Target, a LytR/AlgR family response regulator transcription factor from Bacillus: MNKLKVMILESDISDLYRLVNLVNSISELELVFATTRAEELLKEINTNKFDIAILDLSISNTYGFEVAEFLTINYPNVKIIFISSYIEFGIRAYKYYPEDYLVKPINVFRLNQTVKRIMSHAFNFYKSKKIVIKNKGLSKFIDIEDINYIEKKKDNTKIHLVNEEIIGAPGA

Starting minibinder: MKSEEEKERIERTLKFFQRLINRLLEEGDRESVLILLEIALEFIKKNNVSDEYRKELLKILKKVS

Predicted starting complex, target first:
């Protein structure tokens, strides 16, 4: 995949400059539009193709939610990253299935982690880390990411896979 | 012929435009209303939506212009 195309909505002009510089510092990203006004972004969304929307949320300006709603209806493949100084919007933001909710101040490391996750989701469609596990005489093909919790009791340990299969570890 | 899924998308989008335009009208943000009307009218054209919605938006455009 070539560079991921990014659009930014950030109502504070100083923070917009910081975000623009941050996005430009990440080689996997290409900034294609940045604005302080939601309606300008909505117009650009219908004109140009892009992969990622970075949407600011503040108490005085929640139009990032309006853009997110439009995207989830009309451009469901666009990845949404919310940014905010306020953690209070996190529950409300969740319903738009964002790739991330980043709390200001944003540094390149945090944004880069999100970008790498977005790129790995495209790659994971074709490749994943897998192991072969025999269960009840059958061989099963299990992603290592499917090992999510360990149940510990006094005398035994059970490793639970996300797919509900259990790998027992009897004794010590 | 449009699928039920495409009809739902269109209806949700029209409701979105109506709500957002009304919000911006209440705030007195005339410039933003004009921009959203342009976007909504183009959406109606692309999706062959009924003239009733187009006529409603054109009434708002005349009022704001």
């Amino acid at each position: 995949m070539n560079k991921l195309k990014v659009m930014i909505l950030e109502s504070d002009i100083s923070d917009l400059y910081r975000l623009v510089n941050l996005v430009n510092s990440i080689s996997e990203l290409e900034l294609v539009f940045a604005t302080t006004r939601a309606e300008e972004l909505l117009k650009e969304i219908n004109t140009n193709k892009f992969d990622i929307a970075i949407l600011d949320l503040s108490i005085s300006n929640t139009y990032g939610f309006e853009v997110a709603e439009f995207l989830t209806i009309n451009y469901p493949n666009v990845k949404i990253i919310f940014i905010s100084s306020y953690i209070e919007f996190g529950i409300r933001a969740y319903k738009y299935y964002p790739e991330d909710y980043l709390v200001k101040p944003i540094n390149v490391f945090r944004l880069n982690q999100t970008v790498k996750r977005i790129m790995s989701h495209a790659f994971n469609f074709y490749k994943s880390k897998k192991i072969v596990i025999k269960n009840k005489g059958l061989s099963k093909f299990i992603d290592i990411e499917d090992i999510n919790y360990i149940e510990k009791k006094k005398d035994n340990t059970k490793i639970h896979l996300v797919n509900e299969e259990i790998i027992g570890a009897p004794g010590a | 012929m449009k699928s039920e899924e495409e009809k739902e998308r269109i209806e949700r989008t029209l409701k979105f435009f109506q709500r957002l335009i009304n919000r911006l009208l209440e705030e007195g943000d005339r410039e933003s209303v004009l921009i959203l009307l342009e976007i909504a009218l183009e959406f109606i054209k692309k999706n062959n939506v009924s003239d009733e919605y187009r006529k409603e938006l054109l009434k708002i455009l005349k009022k704001v212009s």

All structures and binding outcomes below were predicted from models of the interface, not measured.

## Variant 1

Against the target, p.Phe16Leu was predicted to perform on par with the starting design, which was retained. In the binder's first helix, Phe16 packed against target Leu42, Glu66, Glu69 and Phe70. Leucine kept all but Leu42, suggesting that an aromatic ring was dispensable.

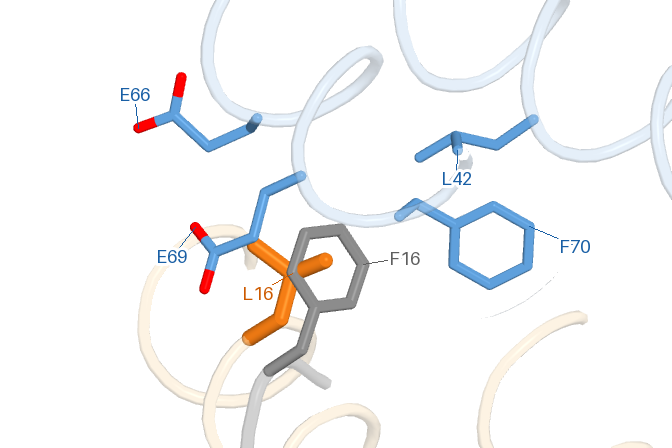
p.Phe16Leu beside target Leu42, Glu66, Glu69 and Phe70, with the old side chain gray, the new one orange and target residues blue. Each close-up shows one of several predicted models, with close polar atoms joined by dashes; a bond that most other predictions lack is treated as absent in the text.

## Variant 2

If tested, p.Arg9Lys was expected to fall far behind the starting design. Lysine still touched target Ile73 but lost arginine's hydrogen bond to target Asn74. Since the charge was unchanged, the reach and hydrogen bonding of the guanidinium group probably mattered.

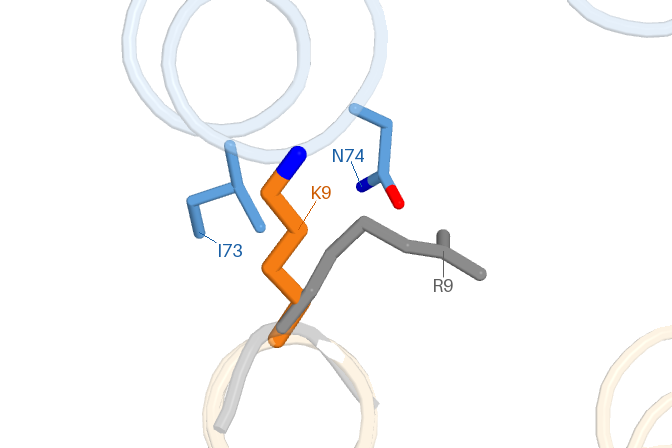
p.Arg9Lys beside target Ile73 and Asn74.

## Variant 3

Applying p.Arg12Met + p.Glu38Gln left predicted binding about the same, and neither was kept. Methionine preserved the packing against target Ile73. In the second helix, Gln38 gave up a salt bridge and only grazed target Lys43, so that charge pair appeared nonessential.

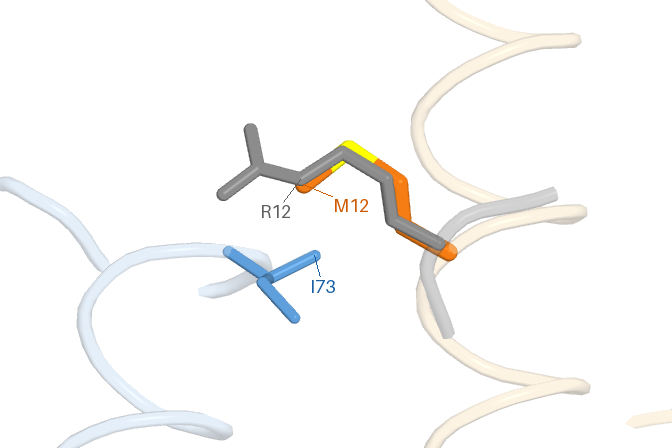
p.Arg12Met beside target Ile73.

## Variant 4

The p.Phe17Tyr variant was predicted to perform worse than the starting design. Both rings lay against target Phe70, so the contacts did not explain the loss. The added hydroxyl may have been poorly accommodated in a nonpolar setting.

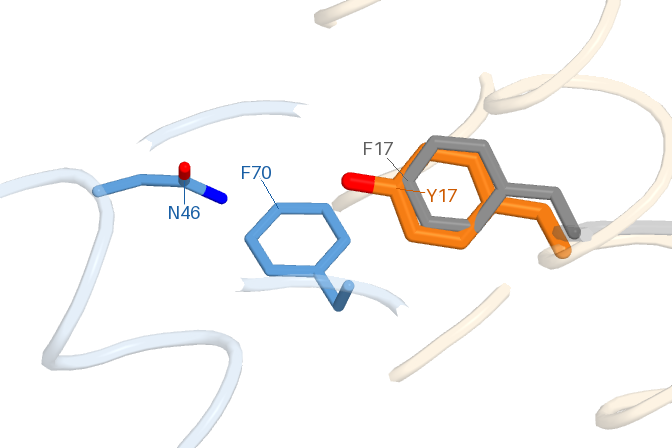
p.Phe17Tyr beside target Asn46 and Phe70.

## Variant 5

For p.Arg9Trp + p.Arg19Lys + p.Phe43Tyr, the expected result was far behind the starting design, with no reliable binding mode. Arg9 had hydrogen-bonded to target Asn74, Arg19 had paired with target Glu66 and Glu69, and Phe43 had only brushed target Asn74. Losing Arg9 was a plausible cause, given variant 2, but was not isolated.

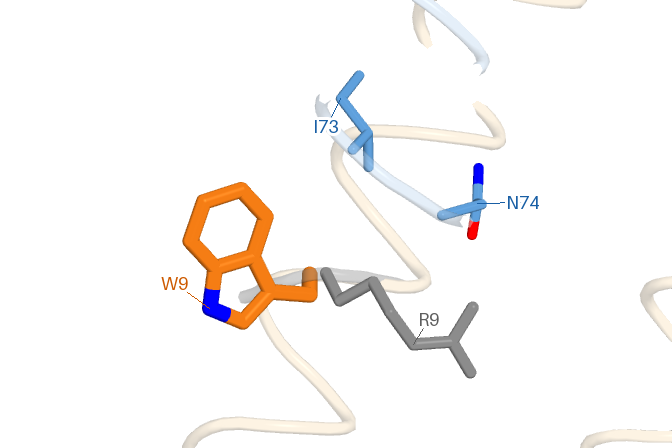
p.Arg9Trp overlaid on the earlier design's pose, beside target Ile73 and Asn74.

## Variant 6

Introducing p.Glu38Lys yielded a much looser predicted binder. The salt bridge to target Lys43 disappeared, and Lys38 made no lasting contact. Because neutral glutamine had been tolerated in variant 3, repulsion between the lysines was a likelier cause than the missing bridge.

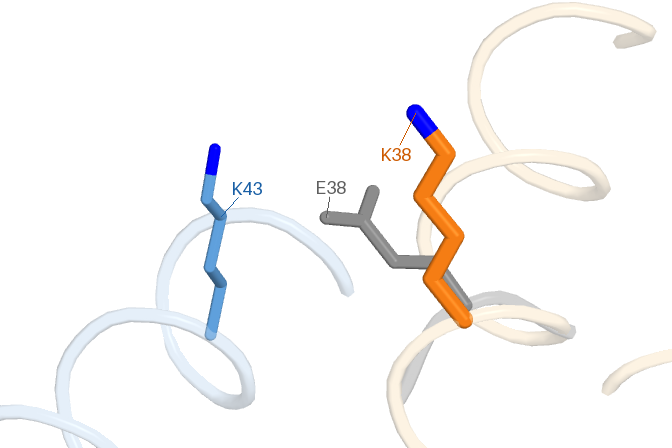
p.Glu38Lys beside target Lys43.

## Variant 7

Against the target, p.Ile39Val was predicted to outperform the starting design, and it became the best design so far. Like isoleucine, valine packed on target Leu42 and Lys43. Elsewhere, binder Thr13 gained contact with target Phe70, while binder Leu36 left target Glu39. The smaller side chain may have let the helices settle better, although the same shifts had brought no gain in variant 1.

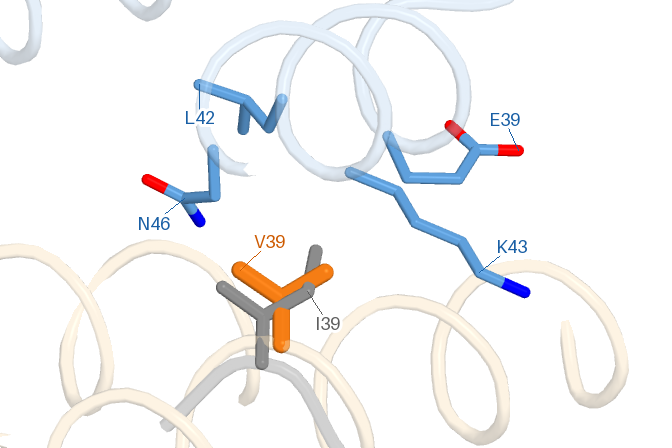
p.Ile39Val beside target Glu39, Leu42, Lys43 and Asn46.

## Variant 8

If tested, p.Arg9Trp + p.Ile35His was expected to trail the best design so far by a wide margin. The binder could not be placed with confidence. The mutations removed Arg9, which bonded to target Asn74, and put a polar ring where Ile35 had rested on target Glu39 and Lys43. Either could have contributed.

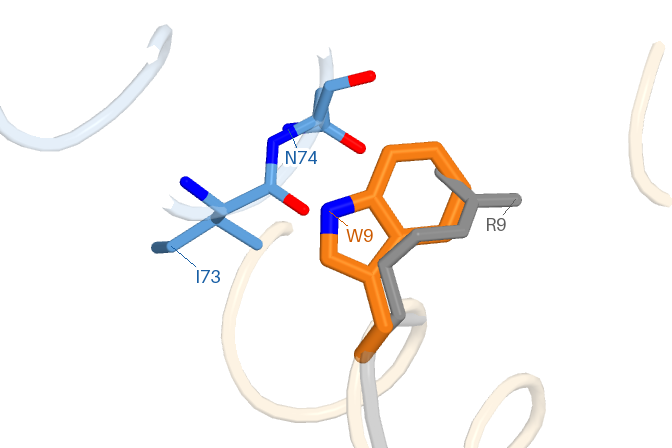
p.Arg9Trp overlaid on the earlier design's pose, beside target Ile73 and Asn74.

## Variant 9

Applying p.Phe16His + p.Arg23Met + p.Val39Asn gave much weaker predicted binding and no dependable pose. Binder positions 16 and 39, both previously against target Leu42, became polar. Methionine also could not reproduce Arg23's salt bridge to target Glu66 or its hydrogen bond to target Tyr63. These effects could not be separated.

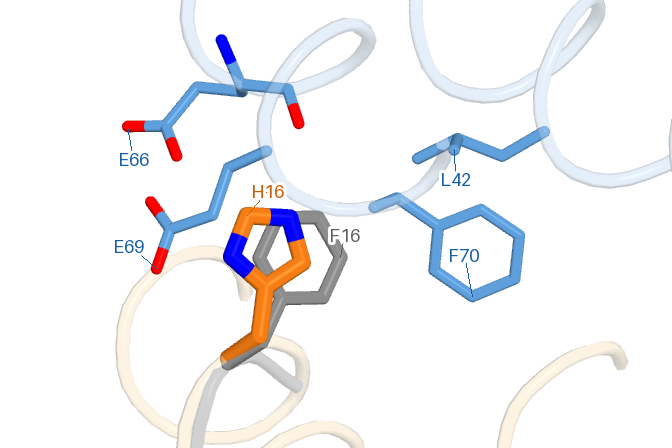
p.Phe16His overlaid on the earlier design's pose, beside target Leu42, Glu66, Glu69 and Phe70.

## Variant 10

The p.Arg12Glu variant was predicted to perform on par with the best design so far and was not kept. Packing on target Ile73 survived the charge reversal. As with methionine earlier, the side chain's carbon stem seemed sufficient.

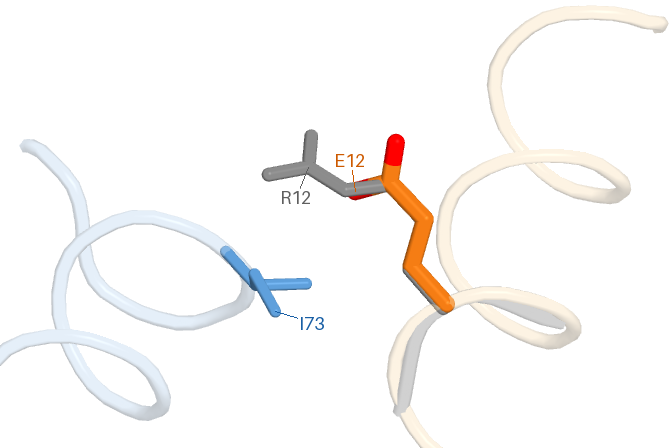
p.Arg12Glu beside target Ile73.

## Variant 11

If tested, p.Ser32Gly + p.Lys46Gln was expected to come out ahead of the best design so far, and both mutations were carried forward. Glycine gave up serine's hydrogen bonds to target Arg37 and Glu39, while binder position 46 had no persistent contact before or after. Binder Glu31 lost a salt bridge to target Arg37 and approached the like-charged Glu40, and binder Val39 left target Leu42. These changes did not explain the gain.

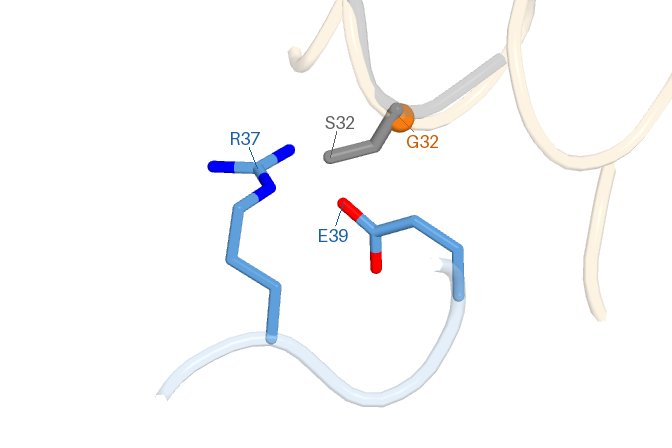
p.Ser32Gly beside target Arg37 and Glu39.

## Variant 12

Introducing p.Arg9Leu + p.Phe17Leu yielded a far looser predicted binder whose placement was uncertain. Leucine could supply neither Arg9's hydrogen bond to target Asn74 nor Phe17's aromatic contact with target Phe70. Both positions had already been sensitive to conservative mutations.

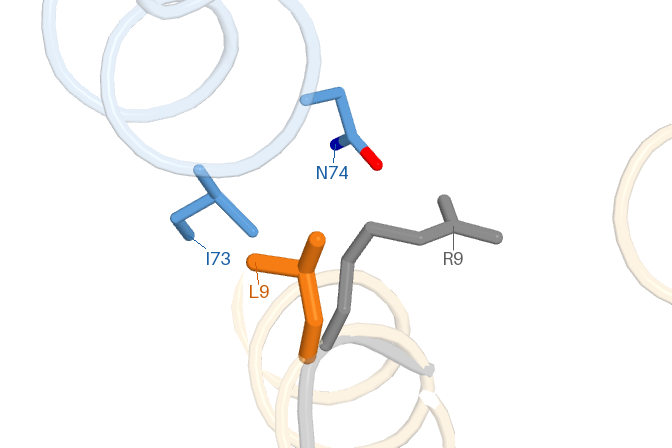
p.Arg9Leu overlaid on the earlier design's pose, beside target Ile73 and Asn74.

## Variant 13

Against the target, p.Phe16Arg + p.Arg19Lys was predicted to perform far worse than the best design so far, and no convincing complex emerged. Arginine put a charge where Phe16 had covered target Leu42 and Phe70, which was probably costly despite nearby glutamates. Lys19 may also have bridged target Glu66 and Glu69 less well than arginine.

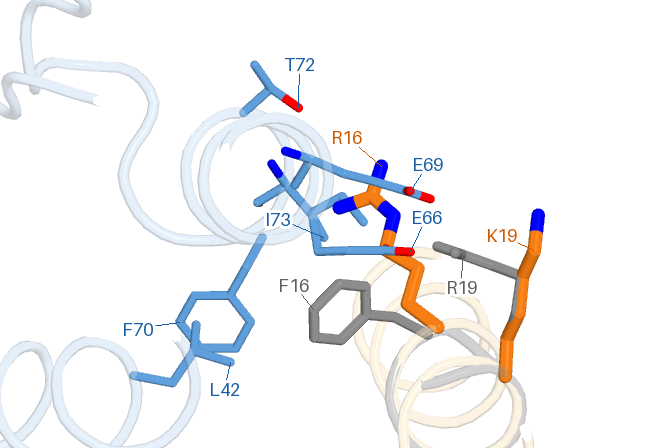
p.Phe16Arg + p.Arg19Lys overlaid on the earlier design's pose, beside target Leu42, Glu66, Glu69, Phe70, Thr72 and Ile73.

## Variant 14

For p.Glu27Met + p.Leu36Ile, the expected result was behind the best design so far. Met27 lost glutamate's hydrogen bond to target Tyr63 and most of its contact. Ile36 packed on target Glu39 and Leu42, where leucine had only skimmed Leu42, and binder Leu24 also reached Glu39. The lost bond may have outweighed this extra packing.

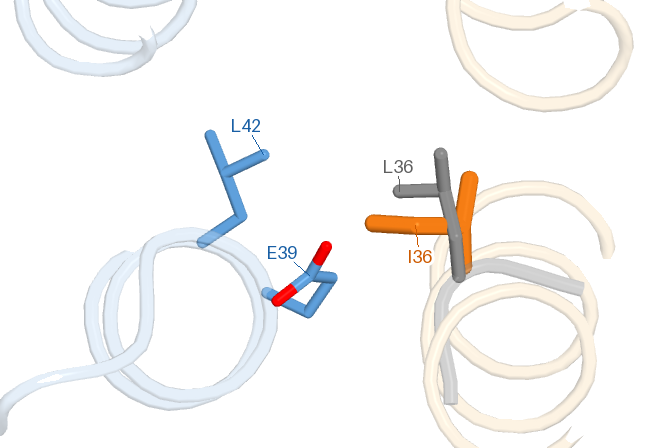
p.Leu36Ile beside target Glu39 and Leu42.

## Variant 15

Applying p.Leu20Glu + p.Glu31Arg + p.Glu38Asp gave much weaker predicted binding, without a trustworthy pose. Leu20 had packed on target Tyr63 and Glu66, so glutamate there risked burying one acid beside another. That could have overwhelmed any benefit of Arg31 near target Glu40, while the shorter Asp38 may have missed target Lys43.

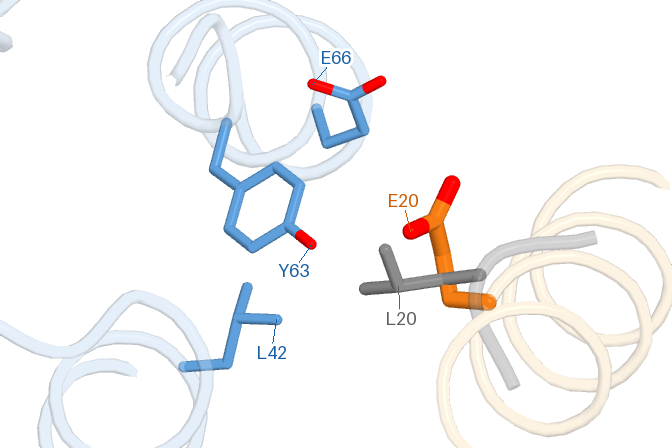
p.Leu20Glu beside target Leu42, Tyr63 and Glu66.

## Variant 16

The p.Thr13Ser + p.Phe16Val + p.Leu24Arg variant was predicted to outperform the best design so far, and all three mutations were carried forward. Ser13 preserved packing on target Phe70 and a hydrogen bond to target Asn74. Val16 kept target Glu66 and Glu69 but lost Leu42 and Phe70.

Arg24 retained leucine's packing on target Tyr63, adding a hydrogen bond to it and a salt bridge to target Glu39, despite lying near target Arg37. Binder Arg12 replaced Arg19 as the partner of target Glu69. The new polar contacts were a plausible source of the gain, but no mutation was assessed alone.

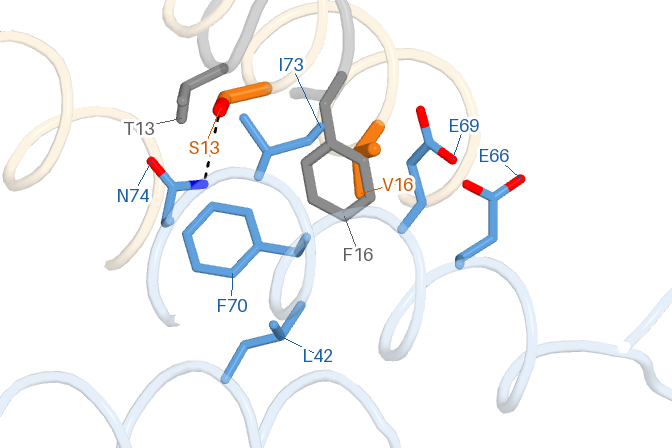
p.Phe16Val + p.Thr13Ser beside target Leu42, Glu66, Glu69, Phe70, Ile73 and Asn74.

## Variant 17

If tested, p.Ile35Thr + p.Asp51Glu + p.Lys62Glu was expected to come out level with the best design so far, and it was not adopted. Threonine, branched like isoleucine, maintained packing on target Glu39. Binder positions 51 and 62, in the third helix, stayed off the interface.

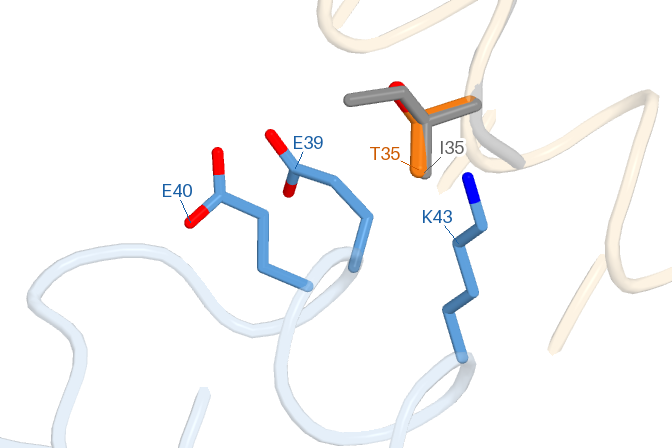
p.Ile35Thr beside target Glu39, Glu40 and Lys43.

## Variant 18

Introducing p.Ile35Thr + p.Lys55Gln yielded a predicted binder equivalent to the best design so far, which was retained. Thr35 again rested on target Glu39, and position 55 made no stable contact with either side chain. Binder Glu38 stopped packing on target Lys43 at no evident cost.

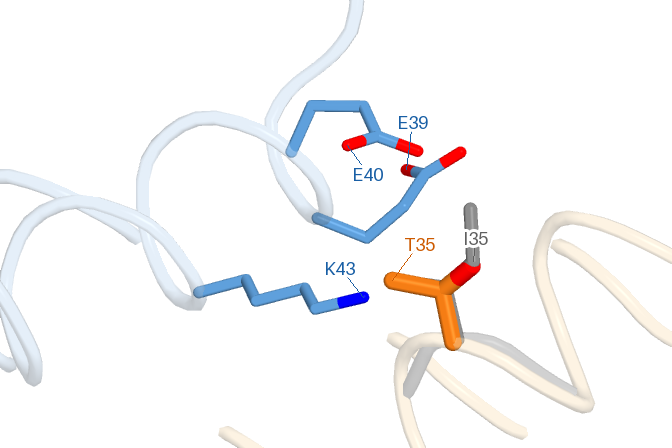
p.Ile35Thr beside target Glu39, Glu40 and Lys43.

## Variant 19

Against the target, p.Arg23Trp + p.Gly32Arg + p.Val39Met was predicted to perform far worse than the best design so far. Trp23 packed on target Thr62, Tyr63 and Glu66 but lost the salt bridge to Glu66. Unlike glycine, Arg32 paired with target Glu39, yet it pressed against the like-charged Arg37, which lost its bridge to binder Asp29. Met39 kept target Leu42 and Lys43. Disrupted charge pairing or added bulk could have been responsible.

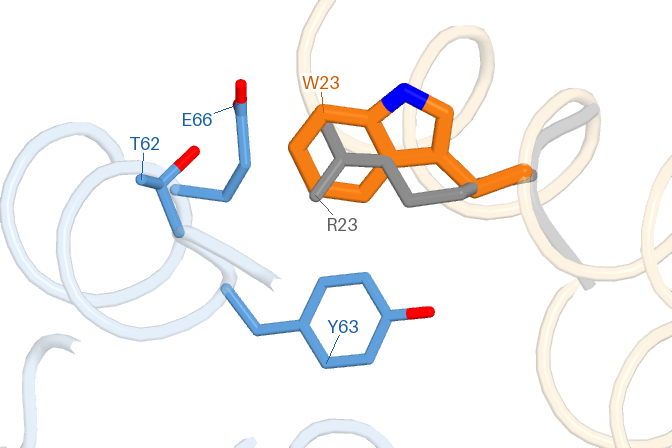
p.Arg23Trp beside target Thr62, Tyr63 and Glu66.

## Final design and target preferences

The best design overall was variant 16, which carried p.Thr13Ser + p.Phe16Val + p.Leu24Arg + p.Ser32Gly + p.Ile39Val + p.Lys46Gln. It was predicted to bind far better than the starting design, with a confidently modelled interface.

Final sequence: MKSEEEKERIERSLKVFQRLINRRLEEGDREGVLILLEVALEFIKQNNVSDEYRKELLKILKKVS

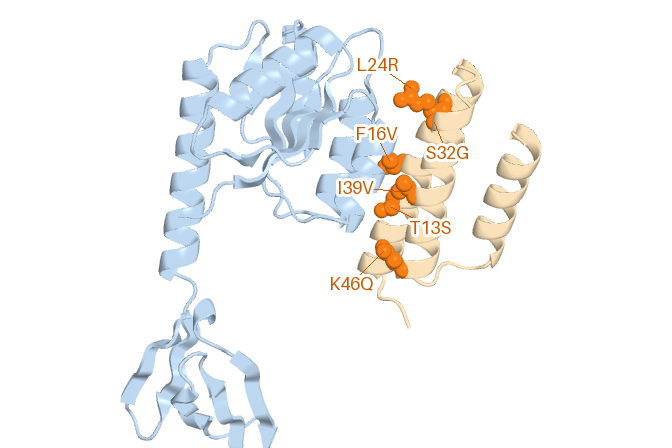
The final complex, with the target pale blue, the binder pale orange and side chains that differ from the start as orange spheres.

In the binder's first helix, the predictions favored arginine at position 9 and a small hydroxyl side chain at 13, both bonding to target Asn74, with phenylalanine at 17 against target Phe70. Position 16 accepted nonpolar residues of several sizes, and position 12 tolerated varied side chains against target Ile73. Around target Tyr63 and Glu66, the best models had Leu20, Arg19, Arg23 and Glu27, with Arg24 also reaching target Glu39, although support for these came only from combined mutations.

Toward the second helix, the best models paired binder Asp29 with target Arg37 and had glycine at 32. The predictions favored valine at 39 against target Leu42 and Lys43, isoleucine or threonine at 35, and glutamate or glutamine at 38. They argued most clearly against replacing Arg9, adding a hydroxyl to Phe17 or placing a positive charge opposite target Lys43. Less directly, they disfavored polar or charged residues at binder positions 16, 20 and 39, and added bulk at 23 and 32.